Student: The target is an MltR family transcriptional regulator from Pseudomonas: MRNYCRGCGLRSETKTLINESDRGCVIIAAVILEKRLVDDISAIFAKNELSNRYMSHIFDGNGALGNFSSKILVAKGMGLISGEVMHDLMVIRKMRNEFAHSLTDVSFSDPKVKSRIDSMFFARRAKESMKDNPAFNLSDDPNGPPVYSYKSIFCIAVKDLDIYLLEARVLRSGLKIRAEI

The starting minibinder is: MSDEELVEEIVEALRSYSNLSEEELEEFREKLRYFASKGDAEGIVKVLRALASGRPETLAEFLKELSQ

Tutor: All structures and binding effects here are model predictions, and experiments might show something different.

Student: The first trial is R49I/L51G, in the binder's helix 3. R49 forms a salt bridge with the target's E167, and L51 packs against its I163. What happens?

Tutor: It ranks far worse than the start. I49 hardly reaches E167, G51 makes no lasting contact, and the binder shifts. Losing a charge pair and a hydrophobic contact together probably explains it.

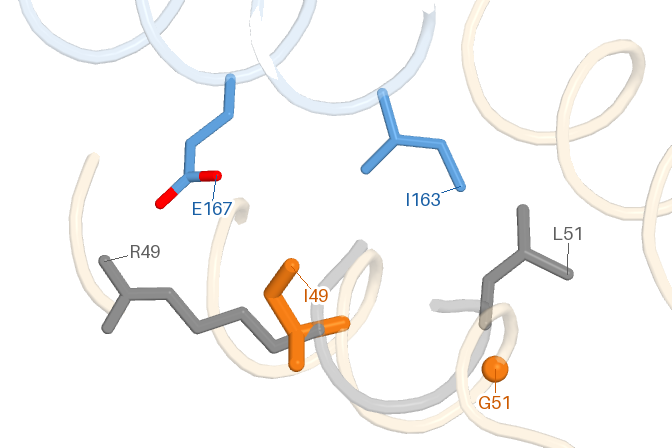
R49I/L51G beside target I163 and E167, with old side chains gray, new ones orange and target residues blue. Only one of the repeated predictions is pictured each time, with dashes for its possible hydrogen bonds; the text goes by what most predictions agree on, which may be fewer bonds.

Student: Back on the starting design, what about S16M/F35A? S16, in helix 1, only grazes target S12, K15 and T16, while F35, in helix 2, has no stable target contact.

Tutor: Predicted binding is improved, making this the best design so far. M16 packs against target I32 and forms a backbone hydrogen bond with target T16, while A35 stays off the interface. Methionine's longer, nonpolar side chain may help, but neither mutation is tested alone.

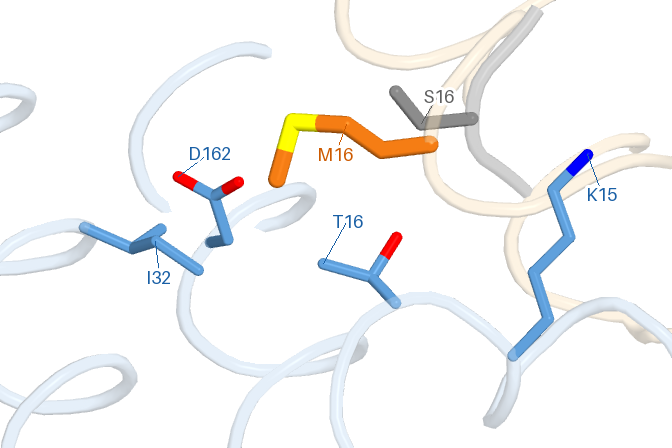
S16M with target K15, T16, I32 and D162.

Student: Building on that, what does L6E/I10L/A52L do? In helix 1, L6 rests on target R169 and V170, and I10 on L166. In helix 3, A52 touches target I163 and hydrogen-bonds to K159 through its backbone.

Tutor: Predicted affinity is much lower. L10 and L52 keep those contacts, and L52 also reaches target D160, but E6 leaves its patch and the pose moves. A charge probably suits that patch poorly, though the larger residue at 52 may also hurt.

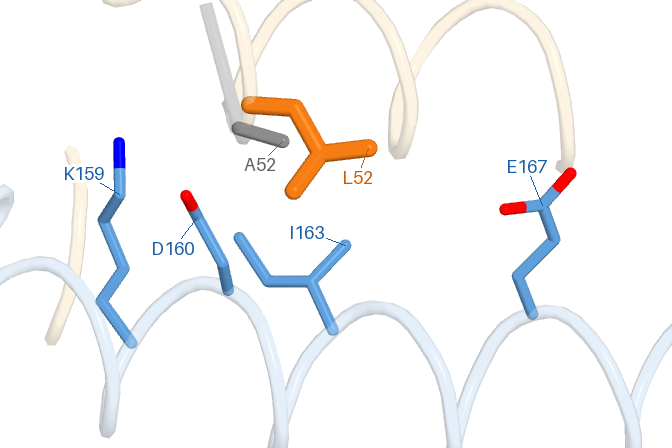
A52L with target K159, D160, I163 and E167.

Student: And I10V/N19D? I10 lies against target L166, and the loop residue N19 against target S12.

Tutor: Predicted binding is essentially unchanged, so neither is kept. V10 still meets L166, and D19 adds a salt bridge to target K15, with no evident net benefit.

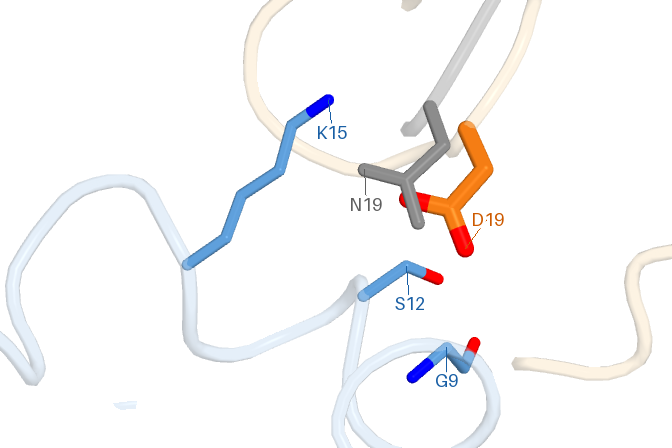
N19D with target G9, S12 and K15.

Student: How about E9K/L51Q? E9, in helix 1, pairs with target R36 and R169 while sitting against the like-charged D39. L51 covers target I163.

Tutor: This ranks far worse, and no reliable pose emerges. Lysine might be repelled by the arginines, and polar glutamine is probably a poorer partner for I163.

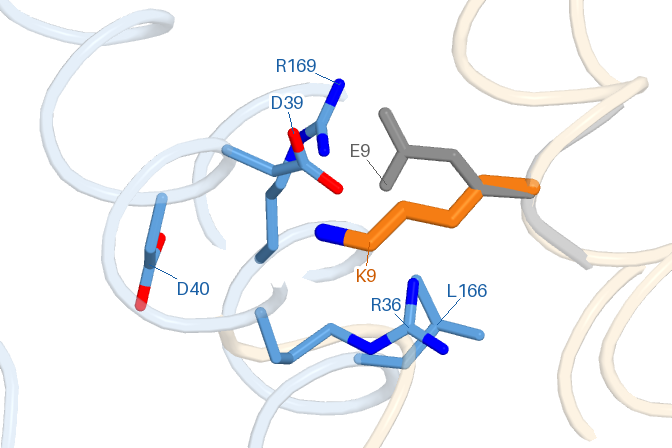
E9K laid onto the earlier design's pose, near target R36, D39 and R169.

Student: What comes of N19D/R55K/A60K? N19 touches target S12, while loop residue R55 and helix 4's A60 have no consistent target contact at this stage.

Tutor: The modelled interaction gets stronger, and all three join S16M/F35A in the best design so far. D19 again pairs with target K15, neither lysine settles on the target, and M16 loses its contact with target I32. Since N19D brought no gain alongside I10V, the contacts don't fully explain this improvement.

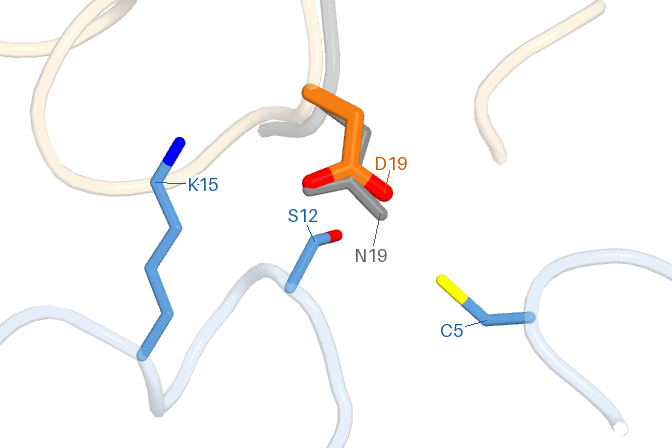
N19D with target C5, S12 and K15.

Student: From there, what about I44R/L51D? Both sit in helix 3, I44 against target V170 and L51 against target I163.

Tutor: Predicted binding is sharply reduced, with no trustworthy placement for the binder. Both mutations put charges where nonpolar side chains met, and removing water from charged groups there is likely costly.

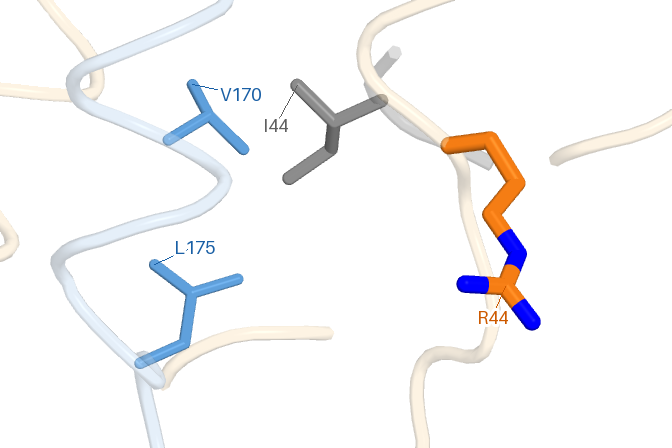
I44R laid onto the earlier design's pose, near target V170 and L175.

Student: And I44L/A52L? I44 contacts target V170, while A52 has its I163 contact and backbone bond to K159.

Tutor: It ranks worse. Those contacts survive and L52 adds target D160, but the binder's G54 loses its backbone hydrogen bond to target R11. Extra bulk at 52 may disturb the neighboring loop, which would fit the earlier A52L trial, though I44L could contribute.

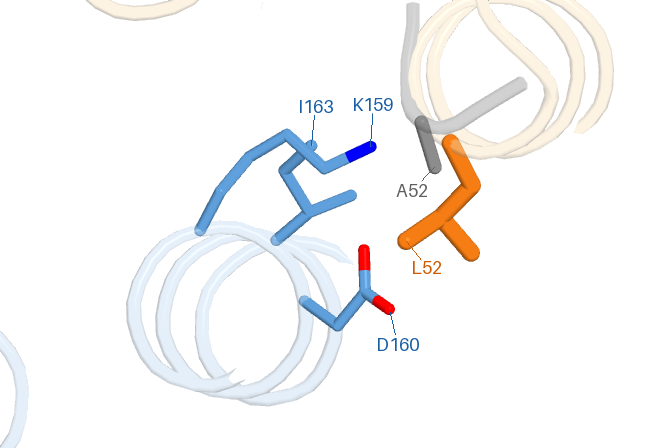
A52L with target K159, D160 and I163.

Student: What happens with D19Y/K38Y/G54Y? D19 touches target S12 and pairs with K15, G54 bonds to target R11, and K38, in helix 2, has no regular contact.

Tutor: The modelled interaction gets much weaker, and the binder repositions. Y19 lies on target R11 and S12, Y54 on E13 and S129, and Y38 finds no partner. The rings seemingly fail to replace the lost salt bridge and hydrogen bond, and the loop may need glycine's flexibility.

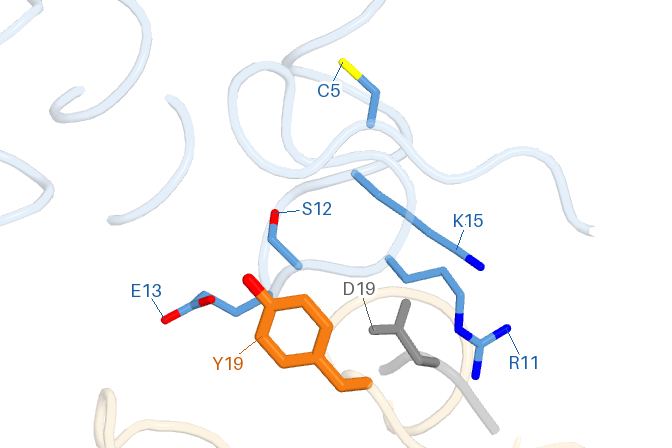
D19Y with target R11, S12, E13 and K15.

Student: How does E9A/I10V/V45A fare? E9 bridges target R36 and R169, I10 meets L166, and helix 3's V45 contacts target E167, V170 and L171.

Tutor: It ranks about the same and isn't kept. A9 only brushes the target, V10 retains L166, and A45 retains E167 and L171, while M16 regains target I32. So E9's salt bridges look dispensable here, perhaps because repulsion from target D39 offsets their value.

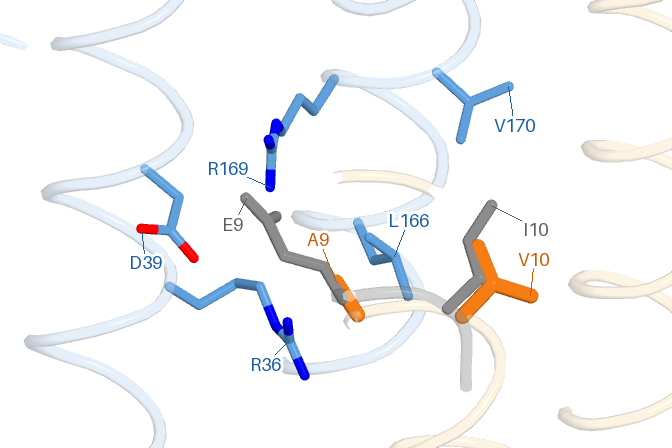
E9A/I10V with target R36, D39, L166, R169 and V170.

Student: What about E9Y/D19A? E9 pairs with those target arginines, and D19 with target K15.

Tutor: Predicted affinity falls a long way. Y9 makes little contact, A19 touches target R11, and the pose shifts. The binder's R15, M16 and S18 lose their backbone hydrogen bonds to target K15 and T16. As alanine was tolerated at 9, tyrosine's bulk or the loss of D19 seems likelier to matter than E9's charge.

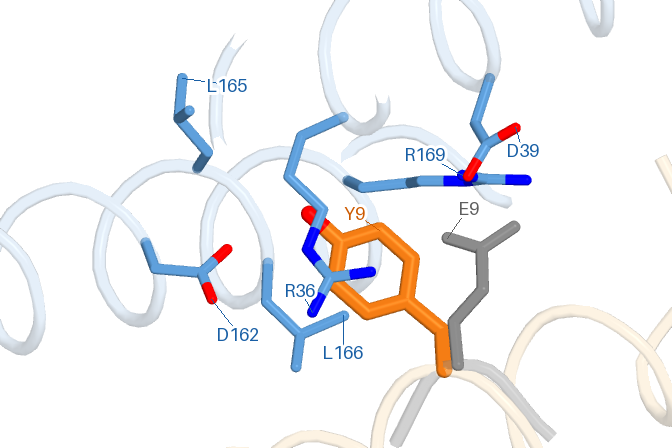
E9Y with target R36, D39, L166 and R169.

Student: And E9D/L51Q/E57D? E9 has its arginine partners, L51 sits on target I163, and E57, in helix 4, makes no persistent contact.

Tutor: Predicted binding is greatly reduced. D9 keeps both salt bridges and adds target K35, Q51 still touches I163, and D57 stays clear. However, the binder's I10 loses target L166, and its R15 loses the bond to target K15. Glutamine at 51 is a plausible cause, since every replacement of that leucine has accompanied a large drop, though never alone.

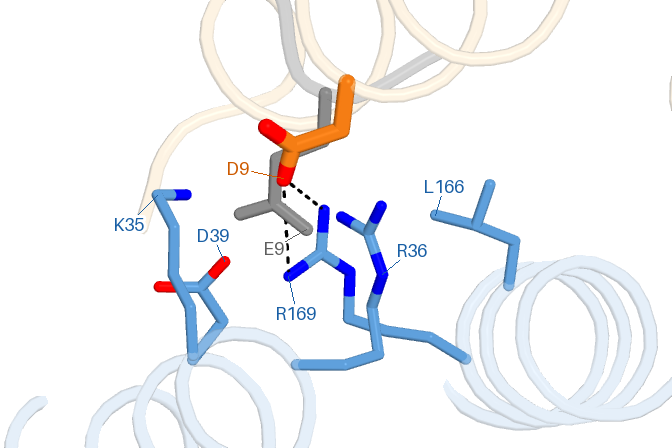
E9D with target K35, R36, D39 and R169.

Student: What does M1Q/S18F/G39M do? All are loop positions. M1 has no stable contact, S18 makes a backbone hydrogen bond to target K15, and G39 skims target L175 and K176.

Tutor: It ranks much worse, and the binder's placement becomes uncertain. Larger side chains at 18 or 39 might crowd the target or distort the loops, but there are no dependable contacts to settle it.

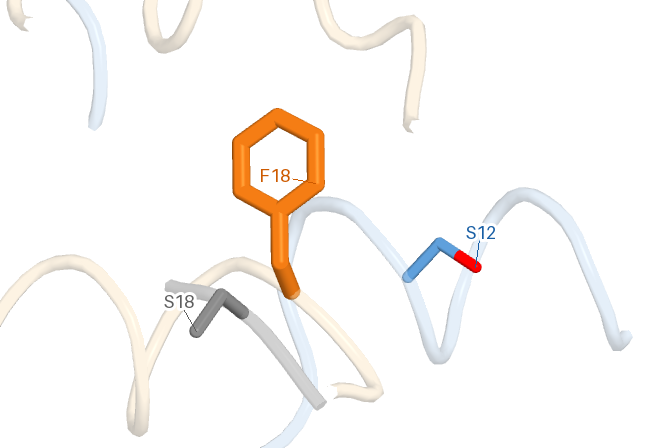
S18F near target S12.

Student: How about E9H/Y17A? E9 bridges target R36 and R169. Y17, in helix 1, packs against target K159, D162 and I163 and hydrogen-bonds to D162.

Tutor: Predicted affinity is far lower, with no convincing pose. Alanine offers neither tyrosine's broad ring nor its hydroxyl, so Y17A is the likelier cause, although histidine may also fit poorly at 9.

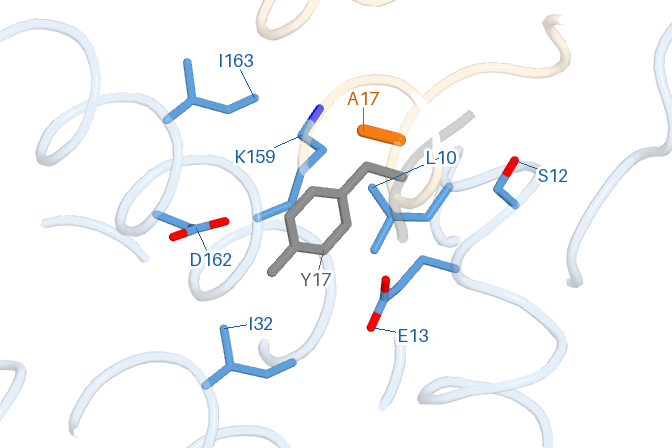
Y17A with target I32, K159, D162 and I163.

Student: And Y17D/K38L? Y17 has those same contacts, and K38 has no steady partner on the target.

Tutor: The modelled interaction weakens greatly. In a shifted pose, D17 pairs with target R11 and touches K159, but loses D162 and I163, while L38 remains off the interface. Aspartate probably cannot cover the ring's surface and may be repelled by D162.

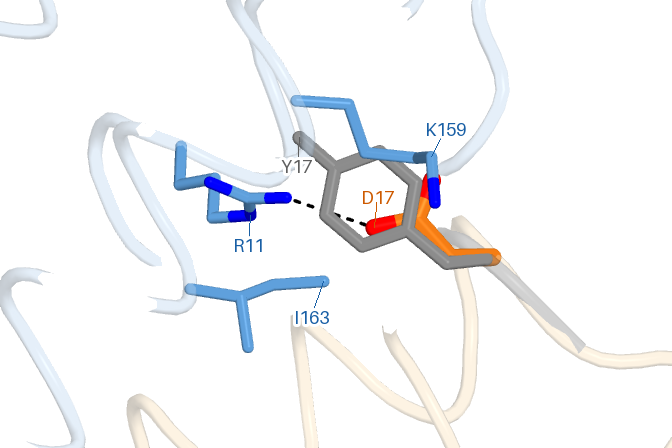
Y17D with the old binder laid onto the new pose, near target R11, K159 and I163.

Student: Which design is best overall?

Tutor: The one carrying S16M/N19D/F35A/R55K/A60K, which ranks better than the start and has a confidently predicted interface: MSDEELVEEIVEALRMYSDLSEEELEEFREKLRYAASKGDAEGIVKVLRALASGKPETLKEFLKELSQ

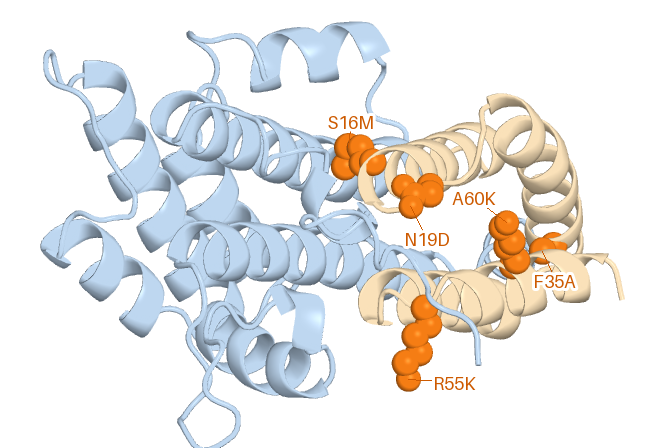
The final complex, with the target pale blue, the binder pale orange and side chains that differ from the start as orange spheres.

Student: So what does this target want from a binder?

Tutor: The predictions favor nonpolar side chains along the target helix bearing I163, L166, V170 and L171, supplied by the binder's L6, I10, I44, V45, L48 and L51. Leucine at 51 and tyrosine at 17 look especially valuable, the tyrosine combining packing with a hydrogen bond to target D162. Positions 10 and 45 appear to accept smaller nonpolar residues.

Around that patch, the favored design pairs R49 with target E167 and D19 with target K15, and binder residues 15, 16, 18, 52 and 54 make backbone hydrogen bonds. Glutamate or alanine seems acceptable at 9.

The predictions argue against charges at 6, 44 or 51, polar residues or glycine at 51, removing the ring at 17, and extra bulk at 9, 18, 52 or 54. Because mutations always come in groups here, each single-position preference remains an inference.